# Fitting a helical minibinder to a loop-rich face of ArsC

This site on the protein ArsC posed a mixed chemical problem. Much of it consists of loops, where nonpolar side chains lie among lysines and exposed backbone groups. A binder has to cover the greasy patches while leaving the polar atoms with hydrogen-bond partners, either its own or water.

All structures and outcomes were computed, not measured, with binding effects predicted from computational models of the interface.

Target sequence: MENKSVLFLCTGNTARSQMAEAFLRKYAGKHLQAYSAGLEPGAINPYTERVMREIGIDLSDQHSKSVKEYLGKMSFTYLITVCAKAEANCPTIFPGIGERLSWAFDDPAAVEGSEEEKLFKFREVRDQIEKRIKLWIEEQCISQE

Starting minibinder, 63 residues: DSSKYSEEWFAYLAAHMIELAERNKDLEEIIENARRQRKNSEDEEYLKKLIDYVKKELEKRRQ

In silico complex, binder last:
Amino acid sequence: MENKSVLFLCTGNTARSQMAEAFLRKYAGKHLQAYSAGLEPGAINPYTERVMREIGIDLSDQHSKSVKEYLGKMSFTYLITVCAKAEANCPTIFPGIGERLSWAFDDPAAVEGSEEEKLFKFREVRDQIEKRIKLWIEEQCISQE
Amino acid sequence: DSSKYSEEWFAYLAAHMIELAERNKDLEEIIENARRQRKNSEDEEYLKKLIDYVKKELEKRRQ
Repeated sequence: MENKSVLFLCTGNTARSQMAEAFLRKYAGKHLQAYSAGLEPGAINPYTERVMREIGIDLSDQHSKSVKEYLGKMSFTYLITVCAKAEANCPTIFPGIGERLSWAFDDPAAVEGSEEEKLFKFREVRDQIEKRIKLWIEEQCISQE
Repeated sequence: DSSKYSEEWFAYLAAHMIELAERNKDLEEIIENARRQRKNSEDEEYLKKLIDYVKKELEKRRQ
């Protein structure tokens, strides 16, 4: 059976899209191939790594990368933007994708304050993304494992 | 440049379409997929340029 592929896209590929890739791989990796990228890639945020590790998910085999590295090499069944800025700046025409979805989540890195306040926001966004992915997998009639 | 109409994006999207066409040997399906994604006249003009470029490049490869 040919596996369908999902590209999660944000600006930096440092938090939200990395979380989404990891959650999709965890819950539907037998059925969907999970990828992520950024329009202006950076490095995975240490808070991203920390809050994912808190729930048993290791990001050491993931990295921040440009969406342009996939062009000319891959196509995707689903393109899912995970922030409003990425949706606004990604080309409207993206040849070869099956469906485009927009799931806007807050930027957890934009929070000012103590380490605890930042971690709280990262956890909040992490949990929102997990919930959205579990719901979406269910909508696609994919068994979660 | 992160602009969705930049020359850098044009080059990457053109290369992507060429690769898809060579794998599938069905350029018209790739074009129809892209046309369904248009939202406005700016997208339409951008796509027209992209299609013209891709067709010319594929024709060169057959000669």

At the start, binder helix 1 lay across target K68, L71, P91 and P95, while helices 2 and 3 met the target loop from T92 to I97. Each variant carried one binder mutation and was compared with the parent, the best design up to that point.

## 1. Y46F

Y46F, in helix 3, was favored by the calculation. The tyrosine had made no consistent contact, whereas phenylalanine rested against target I93. Removing the hydroxyl probably suited the ring to this nonpolar neighbor. Binder R38 also gained contact with I93 as Q37 and L47 drew back, and binder K4 reached target N89 and T92. This variant became the parent.

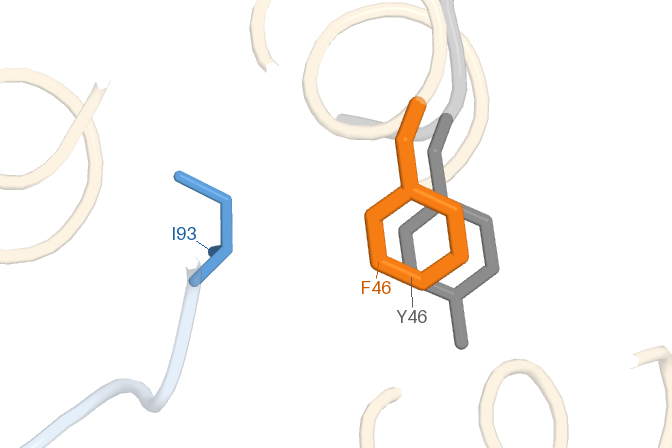
Y46F beside target I93, with the old side chain in gray, the new one in orange and the target in blue. In every panel, a dashed line is a polar contact in that particular model; the text goes by what most predictions agree on, which may be fewer bonds.

## 2. S3H

The N-terminal loop mutation S3H was predicted to be tolerated, with no real gain, so the parent stayed. Histidine lost the serine's hydrogen bond to target N89 and found no steady replacement, suggesting that this bond contributed little.

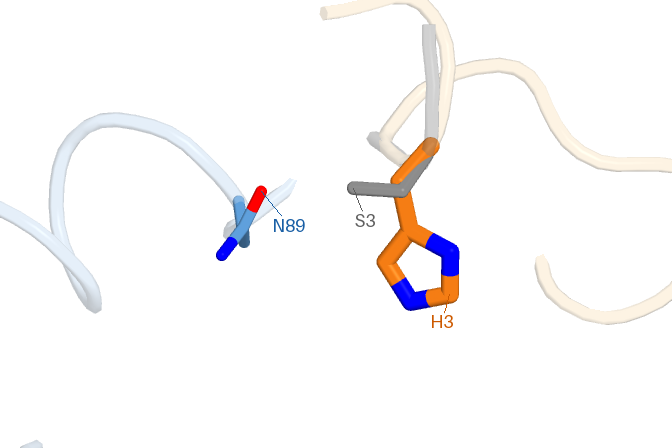
S3H shown with target N89.

## 3. L47W

In helix 3, L47W was predicted to be severely damaging. Leucine had only grazed target I93, and with tryptophan the binder could not be placed reliably. The large indole may have disturbed the packing of the binder's own helices.

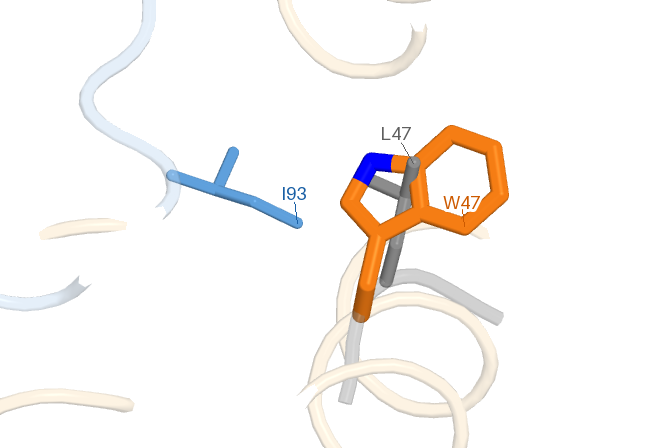
L47W shown with target I93.

## 4. W9Y

W9Y, in helix 1, was strongly disfavored by the calculation. Tryptophan had covered a nonpolar patch formed by target L39, V67, P91 and F94, but tyrosine gave no trustworthy complex. A smaller ring with a polar tip was apparently a poor substitute for the indole.

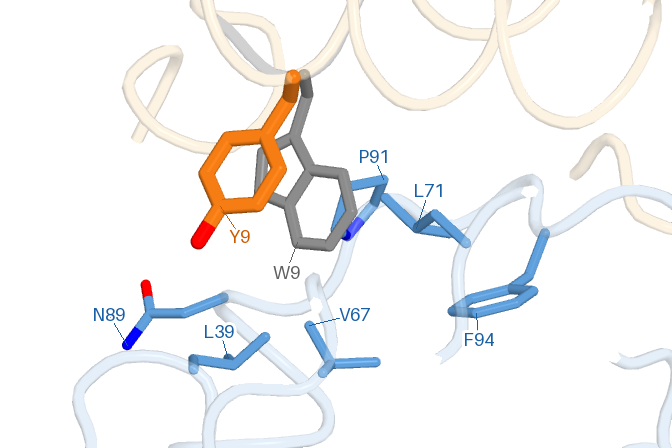
W9Y among target L39, V67, L71, P91 and F94.

## 5. D43W

D43W, in helix 3, was heavily disfavored by the calculation. Aspartate had lain against target T92 and I93, while the variant's binding mode was uncertain. A nearby isoleucine does not guarantee room for a large hydrophobe, and crowding is one possible explanation.

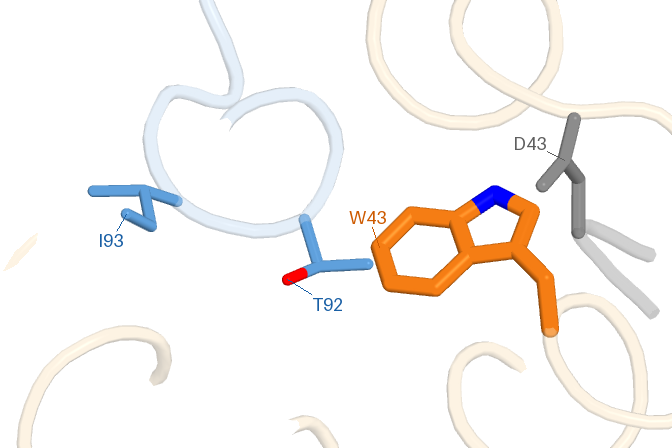
D43W beside target T92 and I93.

## 6. L13Y

The helix 1 mutation L13Y was predicted to be highly damaging. Leucine had touched target P91. Tyrosine kept that contact, added I93, F94 and P95, and hydrogen-bonded to the I93 backbone. Meanwhile, binder R38 and F46 gave way to Q37 and L47 at target I93. The contacts do not readily explain so large a penalty, a reminder that touching more residues need not improve a design.

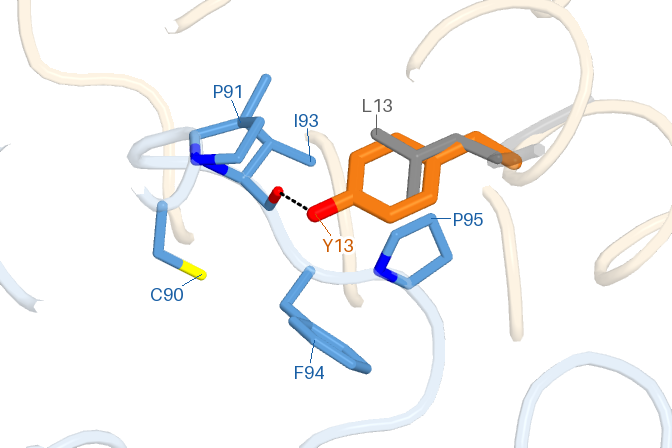
L13Y with target P91, I93, F94 and P95.

## 7. M17Y

M17Y, one turn further along helix 1, was strongly disfavored by the calculation. Methionine had leaned on target P95, and no dependable arrangement emerged with tyrosine. A flexible chain may have fitted where a rigid ring could not.

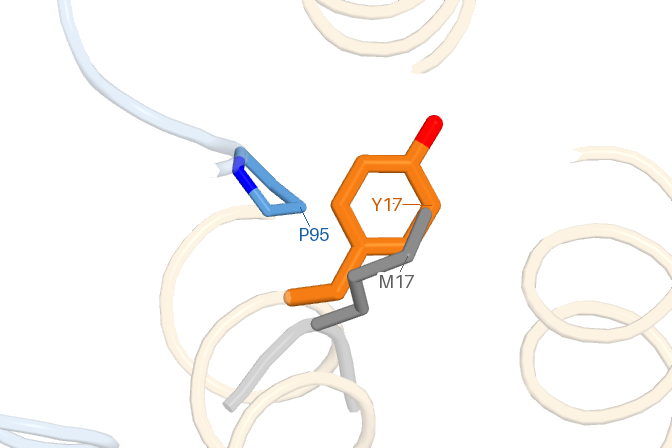
M17Y beside target P95.

## 8. H16I

H16I, in helix 1, was predicted to be damaging. Histidine had contacted target L71 and P95 and hydrogen-bonded to the backbone of G72 and P95, bridging two loops. Isoleucine touched only target F94. Its side chain cannot form hydrogen bonds, so the missing bridge is a likely cause.

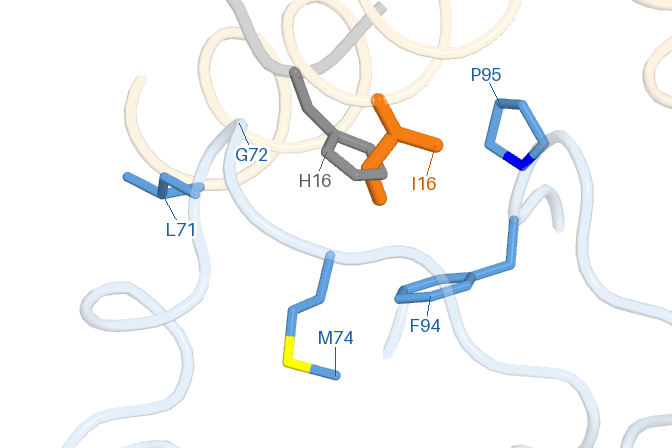
H16I with target L71, G72, F94 and P95.

## 9. H16S

The next variant carried H16S, which the calculation disfavored. Serine preserved the contact with target L71 and the bond to the G72 backbone, but lost both interactions with P95. Binder L13 and L20 picked up contact with that proline, evidently without compensating. Serine was polar but probably too short to span separate backbone sites.

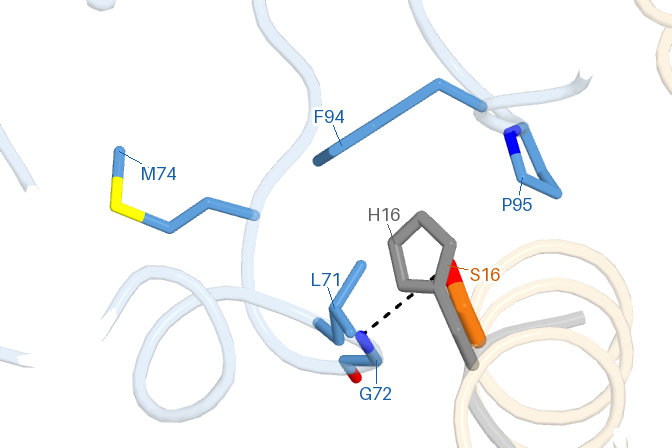
H16S with target L71, G72 and P95.

## 10. W9V

W9V was predicted to be damaging. Of the target patch beneath the tryptophan, valine reached only P91, giving up L39, V67 and F94. Binder R38 and F46 also left target I93. Reduced nonpolar coverage plausibly mattered, although size cannot be the whole story, since the larger tyrosine had fared worse.

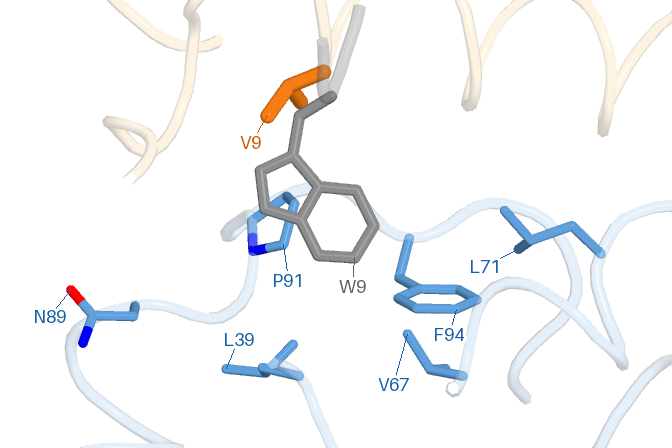
W9V among target L39, V67, P91 and F94.

## 11. H16K

H16K was disfavored by the calculation. Lysine abandoned the histidine's partners, target L71, G72 and P95, and hydrogen-bonded to target S75 and the F76 backbone. Binder Y12 lost target K68, and binder E19 lost target G72. The long side chain seems to have found new partners at the expense of the helix's seating.

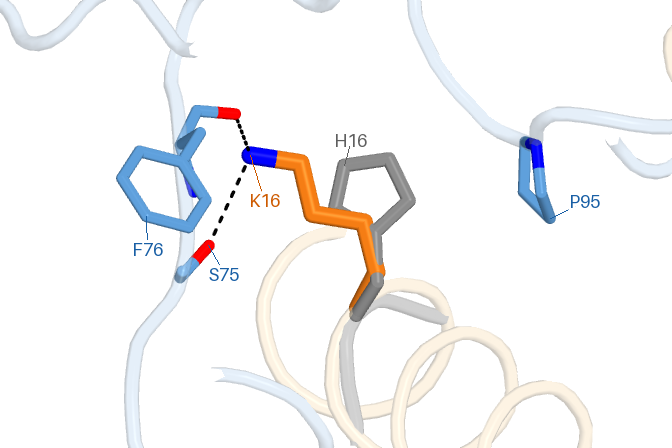
H16K with target S75, F76 and P95, the old binder overlaid on the new pose.

## 12. Y12W

In helix 1, Y12W was predicted to be tolerated, leaving the design about level with the parent, which was retained. Tryptophan lay against target K68 and L71, just as tyrosine had. Either ring could apparently cover the leucine and the lysine's hydrocarbon stem.

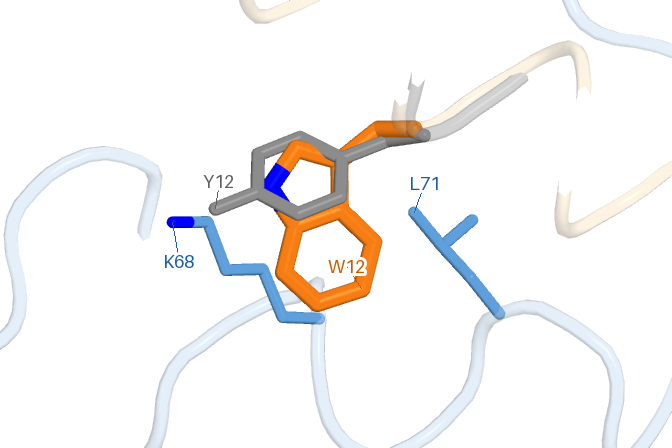
Y12W beside target K68 and L71.

## 13. S3T

S3T was neither favored nor disfavored by the calculation, and it was not carried forward. Threonine retained a hydroxyl yet lost the hydrogen bond to target N89. As with histidine here, the loss seemed cheap, perhaps because water readily replaces such bonds at an interface's edge.

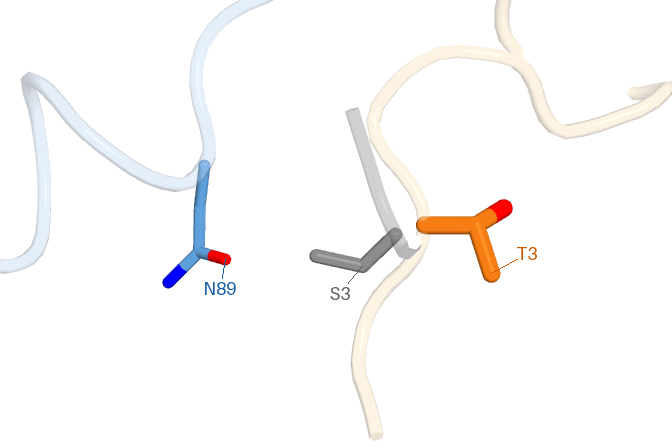
S3T shown with target N89.

## 14. H16Q

H16Q was predicted to be advantageous. Glutamine stayed against target L71 and kept the bond to the G72 backbone, while trading P95 for a backbone bond to M74. Its flexible amide, both donor and acceptor, probably matched the spacing of this loop. Binder E8, W9 and L20 gained packing with target K68, L71 and P95, respectively, although binder S3 and R23 lost interactions. The mutation joined Y46F in the parent.

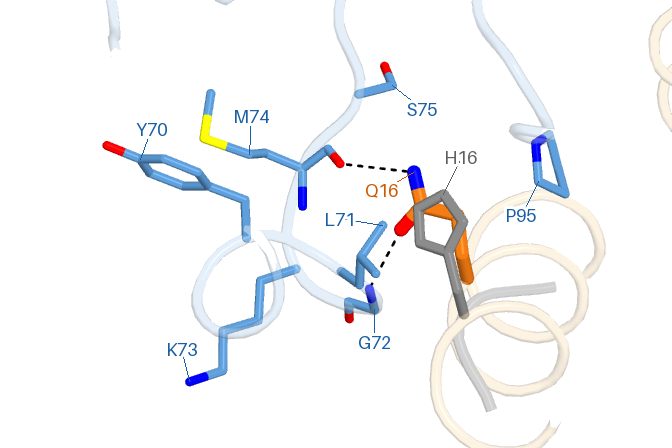
H16Q with target L71, G72, M74 and P95.

## 15. R38Y

R38Y, in the loop after helix 2, was disfavored by the calculation. Arginine had merely brushed target I93. Tyrosine settled against it, but binder D43 and F46 lost their contacts there. The ring may have displaced its neighbors without adding useful coverage.

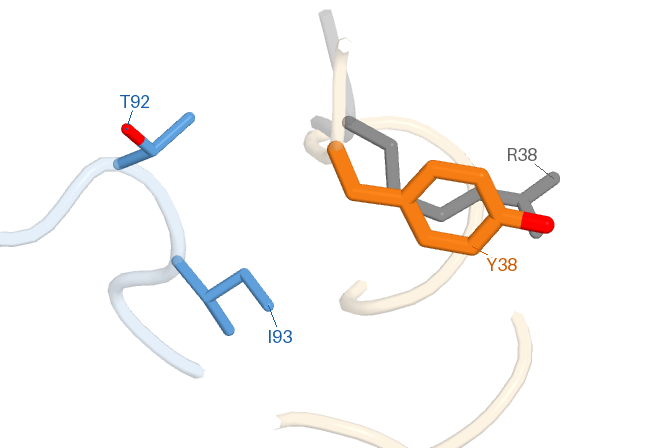
R38Y beside target T92 and I93.

## 16. Q16F

Q16F was predicted to be severely damaging. Phenylalanine cannot reproduce the glutamine's bonds to the backbone of target G72 and M74, and the complex could not be modelled with confidence. Nonpolar bulk presumably suited this polar spot poorly.

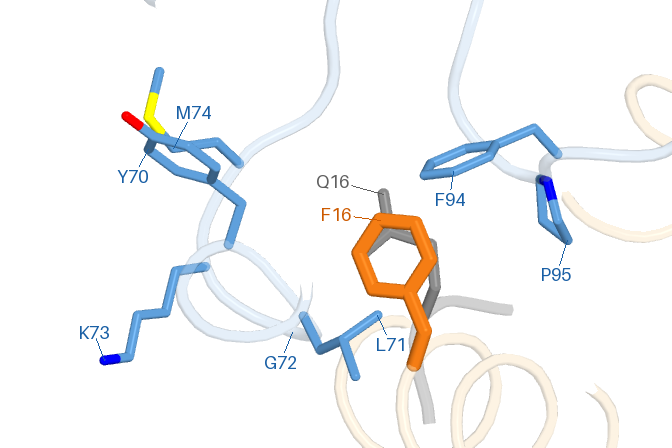
Q16F with target L71, G72, M74, F94 and P95.

## 17. Y12Q

With Y12Q, the design was disfavored by the calculation. Glutamine still touched target K68 and L71, and only the packing of binder N33 against target G96 disappeared, so the contacts offer little explanation. Since tryptophan had been tolerated, a broad aromatic face may be what mattered.

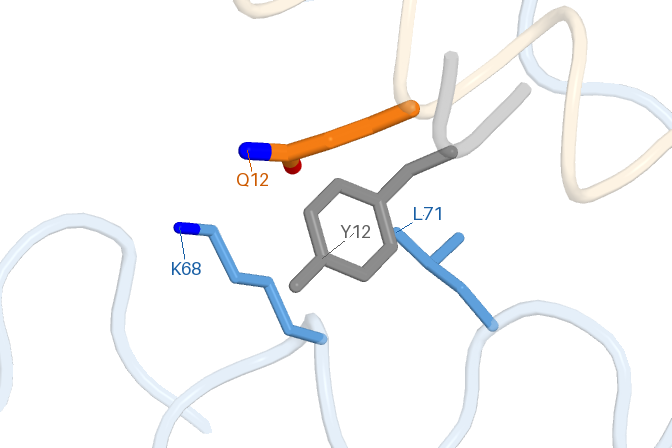
Y12Q beside target K68 and L71.

## 18. E19F

E19F, in helix 1, was predicted to be advantageous. Glutamate had touched only target G72, whereas phenylalanine extended across G72, K73 and M74. Glycine leaves the backbone accessible to a flat ring, and lysine and methionine offer nonpolar surface. That coverage apparently outweighed the loss of binder R23's bond to the target K73 backbone, and of the contacts of binder D43 and F46 with target I93. The mutation was kept.

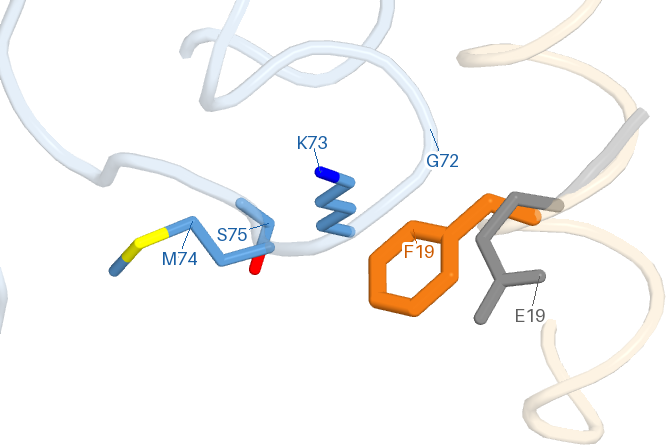
E19F with target G72, K73, M74 and S75.

## The resulting design and what the site asks of a binder

The best design combined Y46F, H16Q and E19F. The calculation strongly favored it over the start, and its interface was modelled with confidence.

Final sequence: DSSKYSEEWFAYLAAQMIFLAERNKDLEEIIENARRQRKNSEDEEFLKKLIDYVKKELEKRRQ

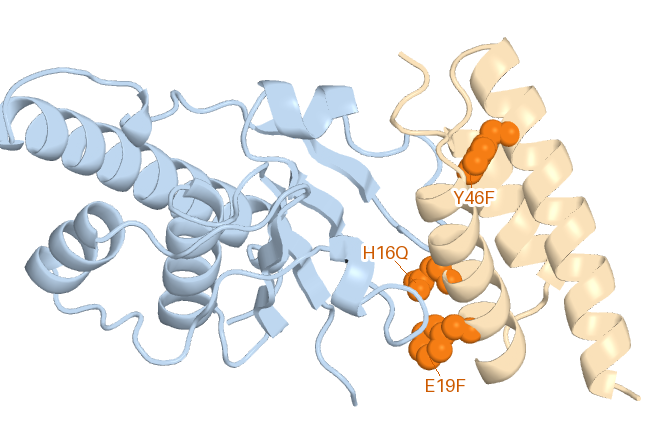
The final complex, with the target in pale blue, the binder in pale orange and the mutated side chains as orange spheres.

The predictions favored an interface carried mainly by binder helix 1. They preferred tryptophan at position 9, over target L39, V67 and P91, and an aromatic ring at 12, against target K68 and L71. Position 16 did best with a polar side chain able to bridge backbone groups, especially glutamine reaching target G72 and M74. At 19, phenylalanine across the same loop was preferred to glutamate.

Binder L13, M17 and L20 covered the target prolines, while binder N33 and Q37, which were never mutated, bonded to the neighboring backbone. Phenylalanine was favored over tyrosine at binder position 46, though its contact with target I93 did not persist, and position 3 was indifferent to the changes tried.

The predictions argued against tyrosine at binder positions 13, 17 and 38, tryptophan at 43 and 47, smaller residues at 9, and nonpolar, very short or long charged side chains at 16. Overall, they favored aromatic coverage at 9, 12 and 19, aliphatic side chains at 13 and 17, and a well-placed amide facing the target's exposed backbone.